# Side-chain edits in a minibinder against a HEPN domain protein

The binder covers a largely helical surface of a HEPN domain-containing protein from Pseudomonadota, where hydrophobic side chains lie among polar and charged ones. Every verdict on binding comes from a prediction, and the structures too are computed rather than measured.

Target sequence: MKLTALEIAERQLITALQMWRDGDFISCITLAGAAEEILGKRMRKLGLEPSFDNIKETIVKFARHLGEHEPNIDKTIADLMNLTRNELKHYAGDESLEFDIKADAEEMLERAVSNYTSLTGKLPEGILHFWDTPNGT

Starting binder: LKKAIKNILKKFLGDDLDEEKIEKIAAKVTKIIKKYLRKKVFAVAGGNDDFDDLEDDLWSAFEEALKQ

Backbone model:
Amino acid sequence: MKLTALEIAERQLITALQMWRDGDFISCITLAGAAEEILGKRMRKLGLEPSFDNIKETIVKFARHLGEHEPNIDKTIADLMNLTRNELKHYAGDESLEFDIKADAEEMLERAVSNYTSLTGKLPEGILHFWDTPNGT
Amino acid sequence: LKKAIKNILKKFLGDDLDEEKIEKIAAKVTKIIKKYLRKKVFAVAGGNDDFDDLEDDLWSAFEEALKQ
């Protein structure tokens, strides 16, 4: 099977929106996160700014305005923004983890959909149900 | 996202803001960012190139929260 990066990410995003519909928020955030990353990499290659980069840069500016001078603040903020996705991919501990998984899945879907629409000019299949869910505005 | 904003607010404004106010500000800023992402999606899908600056919206929300 021959697949472009956009075809891979689109399938992942549509499936993530299906998992949101089904209430499988763990799988949802994992697939949406994969799609968000692929789409973001493609956007950077084209000279476009992914939603993650825009949000991160704004938060970094807030931190610096408040007095943050650490050179690694970008990485700290990036790690915090991806914390739940990274834990769900890599956790190997024995202790239970605690997340607001629905809220974190919703946030990752927002990032992935924004990247997809910026690249394609189109809305992904399943978006209307996602926007209709009471948790989102 | 909210955890990142709370972390910054606690670090630099924790002496001036209690935990309840930090939570409210972080939640409001998070909501603004999510609304901005949806607004951008609607604009791009509808062919509208013009959308508000996220930084100005966040700064306004921050200032409003501090006055209370």

Each mutant is compared with the baseline, the best design up to that point. Residues belong to the three-helix binder unless marked as the target's.

(1) The mutant with alanine in place of Ile5 is predicted to engage the target less strongly than the baseline. Ile5, in the first helix, only grazes target Ile59, and alanine makes no lasting contact. Leu58 also leaves target Thr58, so the larger side chain may help position the helices.

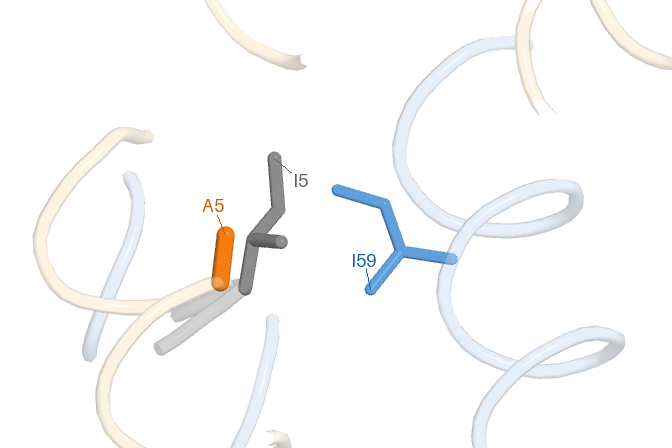
Alanine in place of Ile5 near target Ile59, with the old side chain gray, the new one orange and target residues blue. Here and below, any dashes link polar atoms that lie close in one sampled model; the discussion ignores those that don't recur across predictions.

(2) Tyrosine in place of Ala45 leaves the modelled binder about as sticky as before. The ring, in the second helix, keeps alanine's contact with target Leu123 and adds target Lys122, apparently to little benefit. Alanine stays.

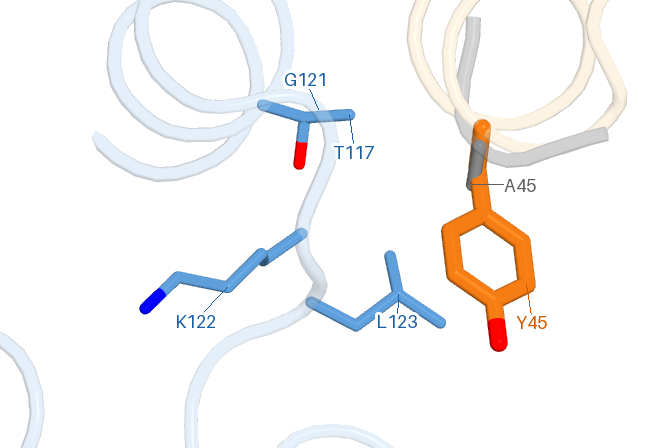
Tyrosine in place of Ala45, with target Thr117, Gly121, Lys122 and Leu123.

(3) With histidine in place of Phe12, predicted binding improves. Both rings lie against target Leu66, Gly67 and Glu68, but histidine also hydrogen-bonds to target Glu68 and the backbone of target Leu66. A polar ring probably suits this helix end and loop better. His12 enters the baseline.

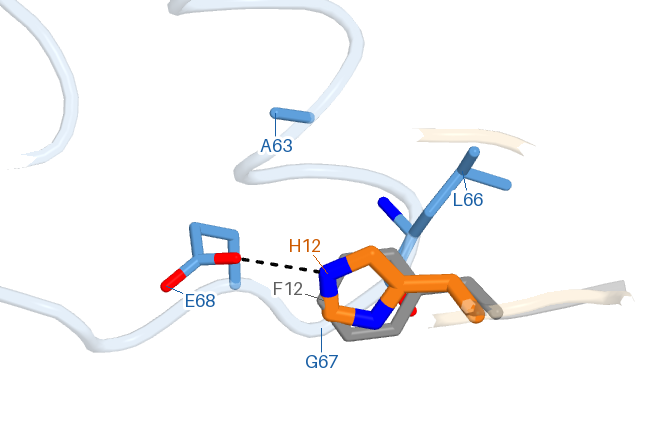
Histidine in place of Phe12, with target Ala63, Leu66, Gly67 and Glu68.

(4) The mutant with valine in place of Ile8 is expected to bind about as strongly as the baseline. Isoleucine touches target Phe62, Ala63 and Ile77, while the shorter valine retains only target Ala63. The extra reach seems dispensable, though Ile8 is kept.

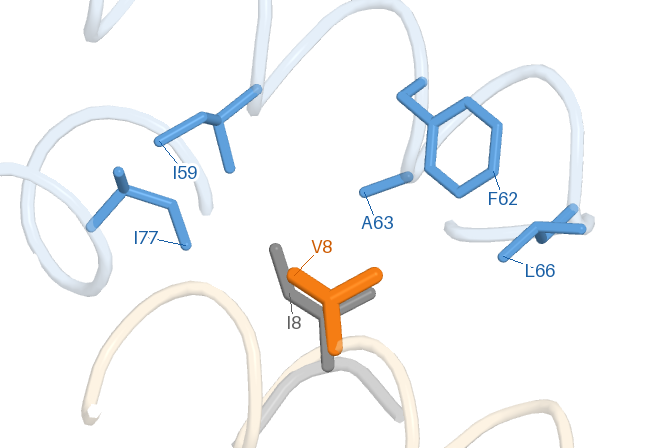
Valine in place of Ile8, with target Ile59, Phe62, Ala63, Leu66 and Ile77.

(5) Alanine in place of the binder's Phe62 makes it less sticky in the model. Both side chains, in the third helix, touch the target's own Phe62, but a methyl group offers far less surface than a ring. His12 also loses its backbone hydrogen bond to target Leu66.

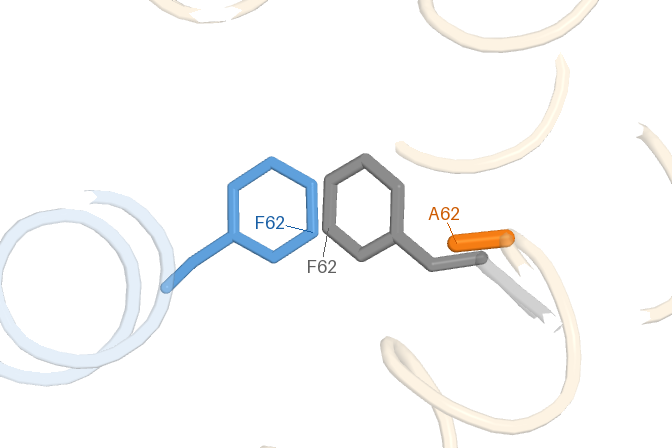
Alanine in place of binder Phe62, beside target Phe62.

(6) For leucine in place of Glu63, computed binding improves. Neither residue touches the target steadily, so direct contacts do not explain the gain. Ile5 and Ile33 now meet target Ile59, suggesting a small shift in how the binder sits. Leu63 is carried forward.

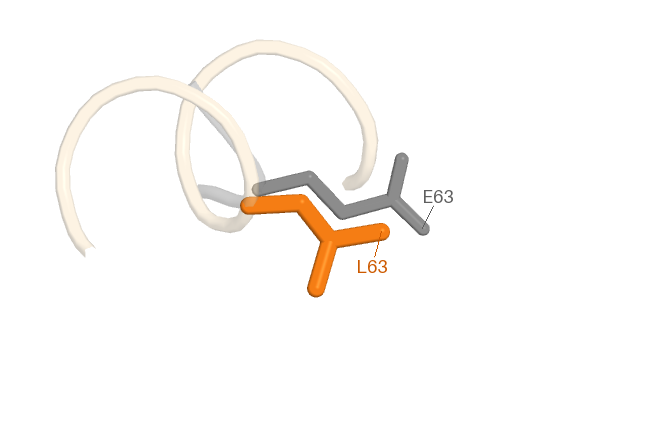
Leucine in place of Glu63, with no target residue close enough to draw.

(7) A mutant with asparagine in place of Leu1, histidine of Lys34, leucine of Phe42 and asparagine of Leu54 is predicted to engage the target less strongly. Position 1 loses target Met81, position 34 its salt bridge to target Glu106, and position 54 target Thr58. Leu42 still touches target Trp131. Reduced hydrophobic contact may contribute, but no edit is isolated.

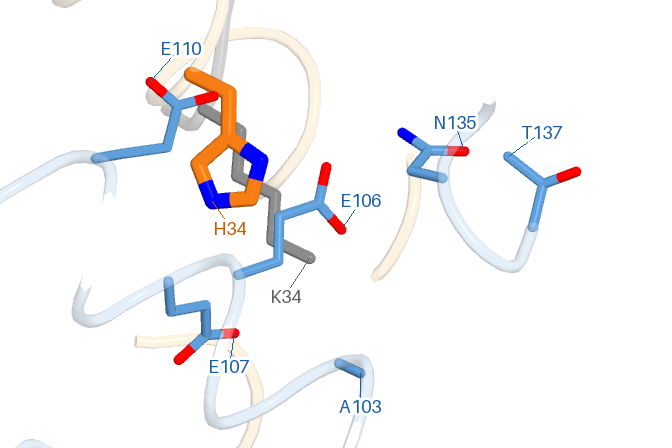
Histidine in place of Lys34, with target residues including Glu106, Glu107 and Glu110.

(8) Asparagine in place of Tyr36 leaves predicted stickiness about the same. Tyrosine's hydrogen bond to target Asn54 disappears, but Lys40 forms one instead, perhaps compensating. Tyr36 remains.

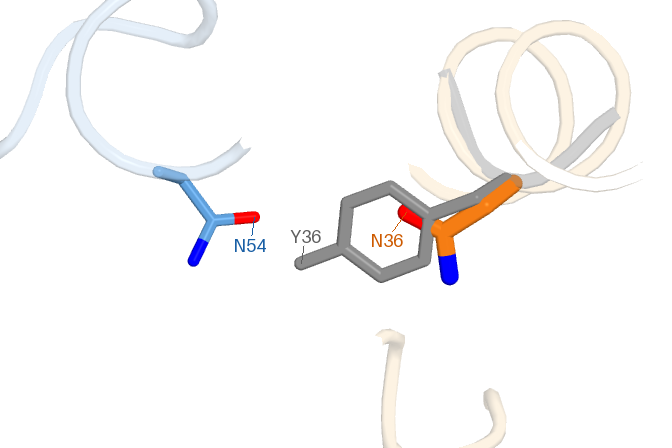
Asparagine in place of Tyr36, near target Asn54.

(9) With methionine in place of Leu1, histidine of Leu37, arginine of Leu58 and methionine of Trp59, modelled binding improves. Met1 trades target Met81 for target Ile55. His37 and Arg58 form hydrogen bonds that leucine cannot: both to target Asn54, and Arg58 also to target Thr58. Met59 keeps target Phe62 and His65, exchanging target Leu66 for target Lys61. Satisfying the polar patch plausibly helps, although credit belongs to the group. All four edits join the baseline.

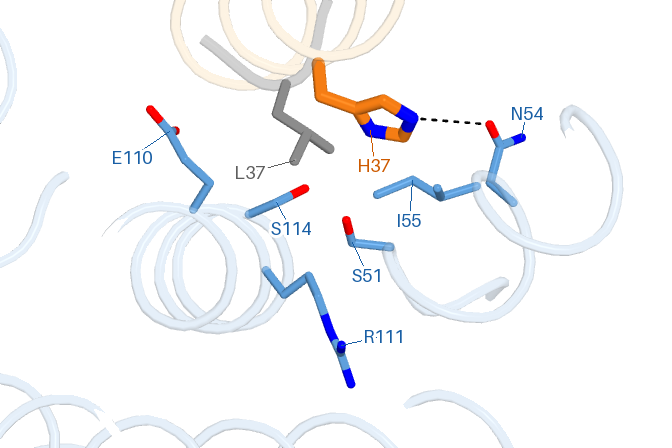
Histidine in place of Leu37, with target residues including Ser51, Asn54 and Ile55.

(10) The mutant with phenylalanine in place of Ile5, asparagine of Arg58, tryptophan of Met59 and tyrosine of Leu66 is expected to bind far less strongly. Phe5 adds contact with target Phe62, but all three edited third-helix positions lose their hold, including the hydrogen bonds at position 58. Tryptophan made contacts at position 59 earlier, so its fit probably depends on its neighbours.

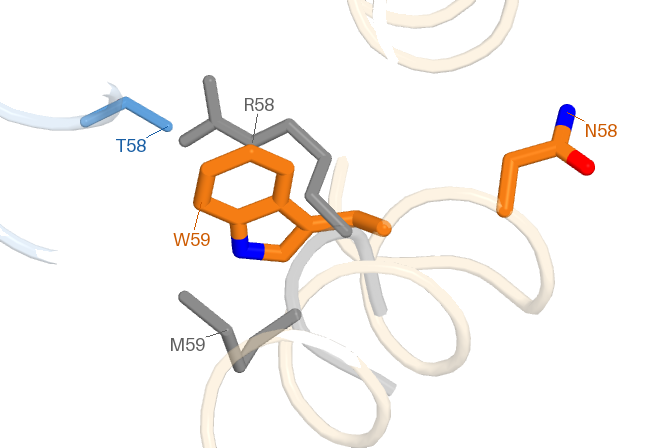
Tryptophan in place of Met59 and asparagine in place of Arg58 near target Thr58, with the old binder laid onto the new pose.

(11) Leucine in place of Ala4, isoleucine of Leu9, histidine of Arg38 and alanine of Val44 together make the modelled binder far less sticky. Leu4 adds target Ile59, and Ile9 keeps target Phe62. However, His38 gives up arginine's salt bridge to target Glu110 and contact with target Trp131, while Ala44 leaves target Thr117. These second-helix losses are a plausible cause.

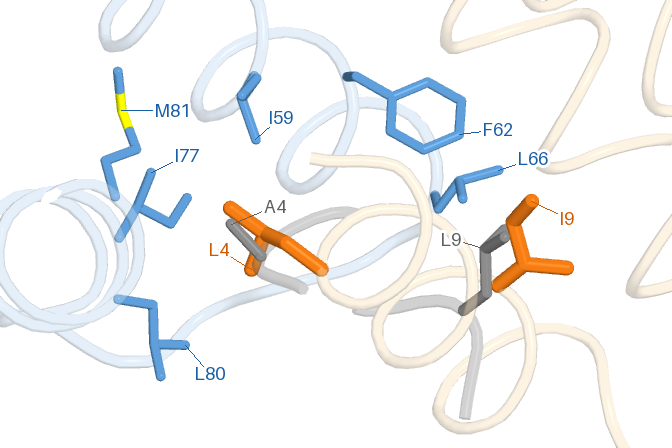
Leucine in place of Ala4 and isoleucine in place of Leu9, with target residues including Ile59, Phe62, Ile77 and Leu80.

(12) With leucine in place of Met1, leucine of Val41, and valine of both Phe62 and Leu63, predicted binding worsens sharply. Leu1 moves from target Ile55 to target Ile59, and Leu41 trades target Ser114 for target Val113. Val62 loses target Thr58, while Val63 touches target His65 as leucine now does. Losing the ring may matter, as with alanine at position 62, but other edits accompany it.

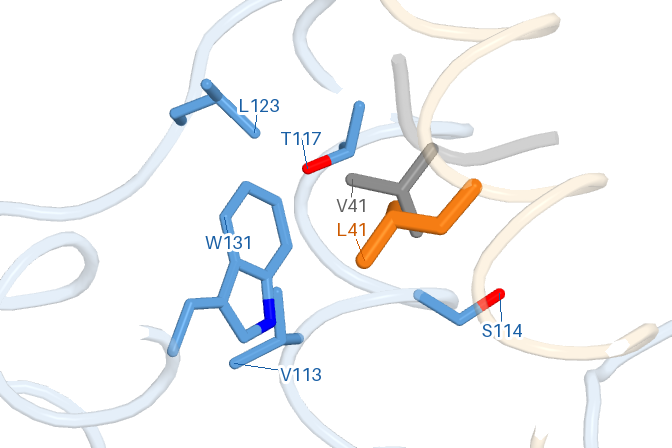
Leucine in place of Val41, with target Val113, Ser114, Thr117, Leu123 and Trp131.

(13) The mutant with tyrosine in place of Lys40 is predicted to engage the target far less strongly. Lysine only brushes target Ser118, and tyrosine only brushes target Ser114 and Ser118, which explains little. Nearby, His37 switches its hydrogen bond from target Asn54 to target Ser51, so the bulky ring may disturb that patch.

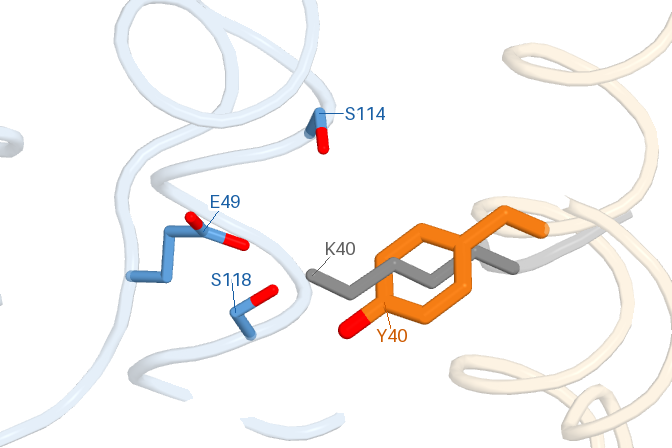
Tyrosine in place of Lys40, with target Glu49, Ser114 and Ser118.

(14) Tryptophan in place of Tyr36 makes little difference to computed stickiness. In this baseline either ring merely skims target Asn54, consistent with the earlier tolerance of asparagine. Tyr36 stays.

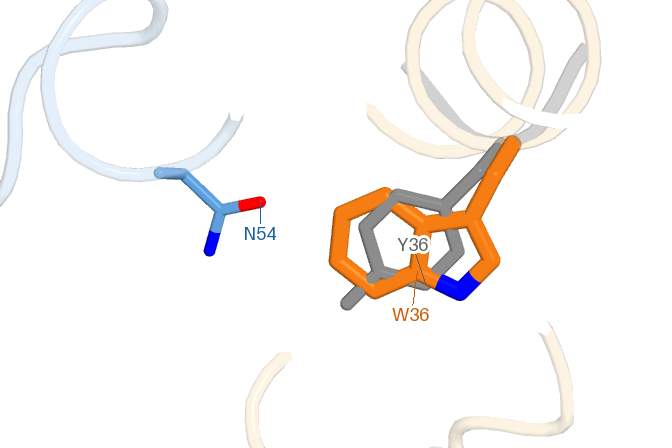
Tryptophan in place of Tyr36, near target Asn54.

(15) With glutamine in place of Lys3, predicted binding holds. Lysine has only glancing contact with target Leu80, Leu83, Thr84 and Asp104, and glutamine with target Leu80. The charge seems to matter little, and the baseline stands.

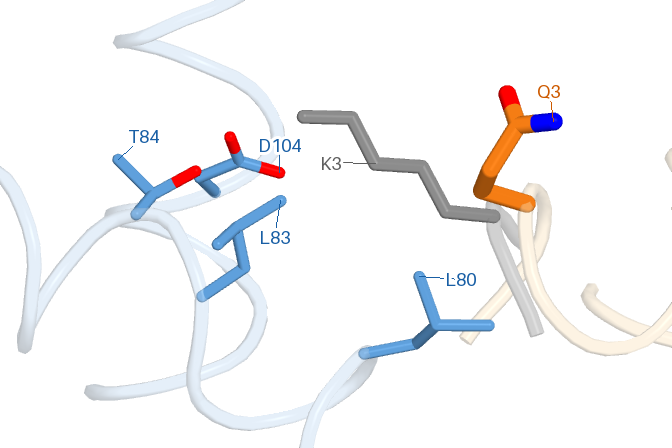
Glutamine in place of Lys3, with target Leu80, Leu83, Thr84 and Asp104.

(16) A mutant with glutamate in place of Ala4, isoleucine of Val41, lysine of Met59 and valine of Phe62 is expected to bind far less strongly. Glu4 gains a hydrogen bond to the backbone of target Met81 but loses target Ile77, and Ile41 adds target Val113. Lys59 makes no stable contact, and Val62 again loses target Thr58. Charges beside hydrophobic surface and the missing ring could each contribute.

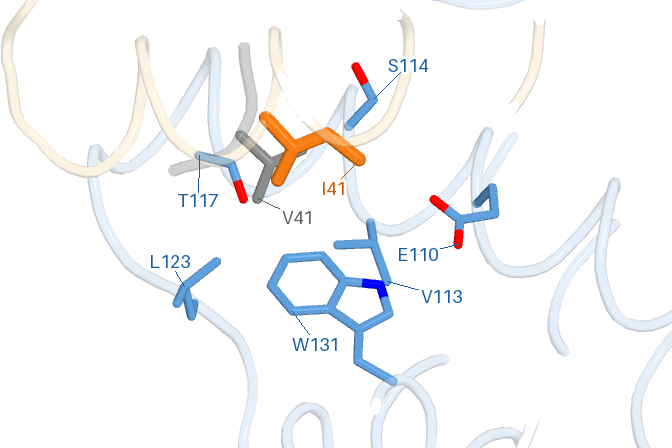
Isoleucine in place of Val41, with target residues including Val113, Ser114, Thr117 and Trp131.

(17) Asparagine in place of Lys34 leaves the modelled binder about as sticky as the baseline. The salt bridge to target Glu106 gives way to faint contact with target Glu110, suggesting that the ion pair adds little. Lys34 is retained.

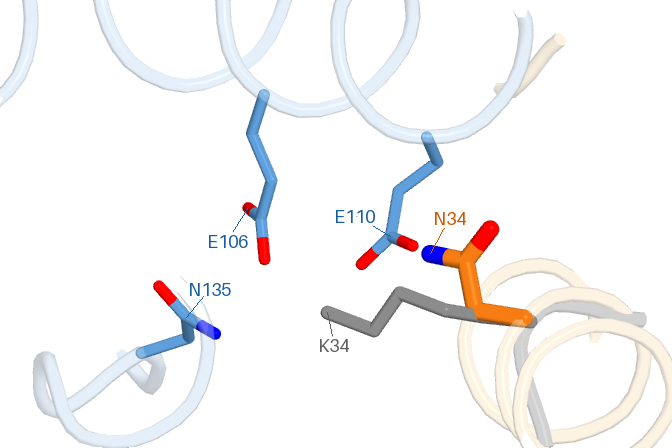
Asparagine in place of Lys34, with target Glu106, Glu110 and Asn135.

(18) For tyrosine in place of Lys11, computed binding holds. Lysine forms salt bridges with target Glu68 and Glu70, whereas tyrosine just grazes target Glu68. Competition from water may make these loop ion pairs worth little. Lys11 stays.

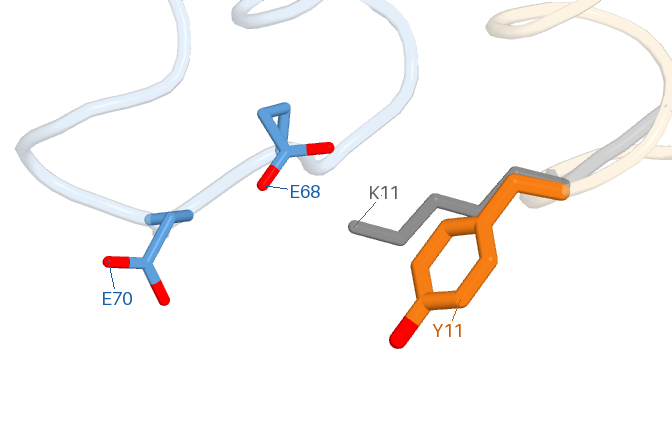
Tyrosine in place of Lys11, with target Glu68 and Glu70.

(19) The mutant with isoleucine in place of Ala4, glutamate of Lys28, methionine of Arg58 and alanine of Leu66 is predicted to engage the target less strongly. Ile4 trades target Ile77 for target Met81, and position 28 remains out of contact. Met58 touches target Thr58 but lacks arginine's hydrogen bonds, while Ala66 loses target Phe62. Either loss could contribute.

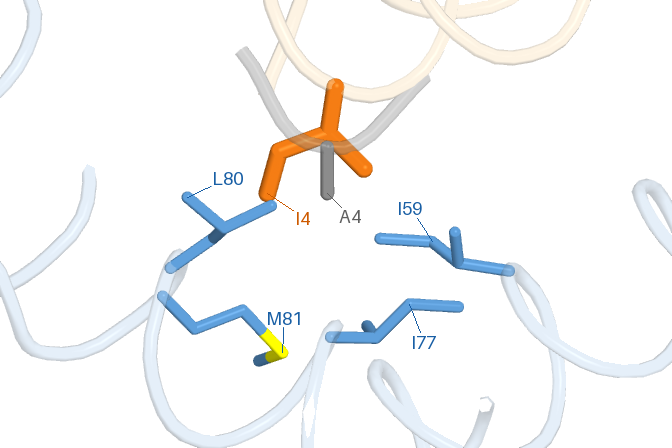
Isoleucine in place of Ala4, with target Ile59, Ile77, Leu80 and Met81.

The best design overall is mutant 9, carrying Met1, His12, His37, Arg58, Met59 and Leu63. It is predicted to bind far better than the starting design, with a confidently modelled interface.

Final binder: MKKAIKNILKKHLGDDLDEEKIEKIAAKVTKIIKKYHRKKVFAVAGGNDDFDDLEDDRMSAFLEALKQ

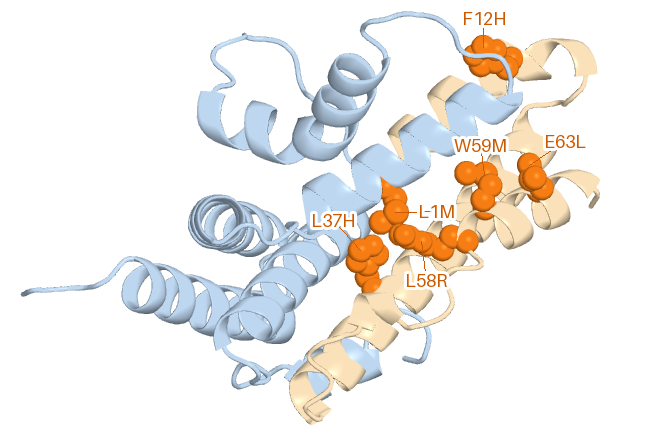
The final complex, with the target pale blue, the binder pale orange and side chains that differ from the start as orange spheres.

The predictions favor hydrophobic cover of target Ile55, Ile59 and Phe62, supplied by Met1, Ile5, Leu9, Val29, Ile33, Met59, Phe62 and Leu66, with leucine preferred over glutamate at position 63. They also favor hydrogen-bonding side chains around that cover: His12 at the target's Leu66–Glu68 stretch and, on evidence from grouped edits, His37 and Arg58 at target Asn54 and Thr58. Arg38, Val41, Phe42 and Val44 span target Glu110, Thr117 and Trp131, though none is tested alone.

Positions 3, 8, 11, 34, 36 and 45 tolerate the single edits tried, so an added contact or salt bridge need not mean better predicted binding. The predictions disfavor alanine at positions 5 and 62 and tyrosine at position 40. Enlarging Ala4 or replacing Arg58 also accompanies weaker predicted binding, but only alongside other edits.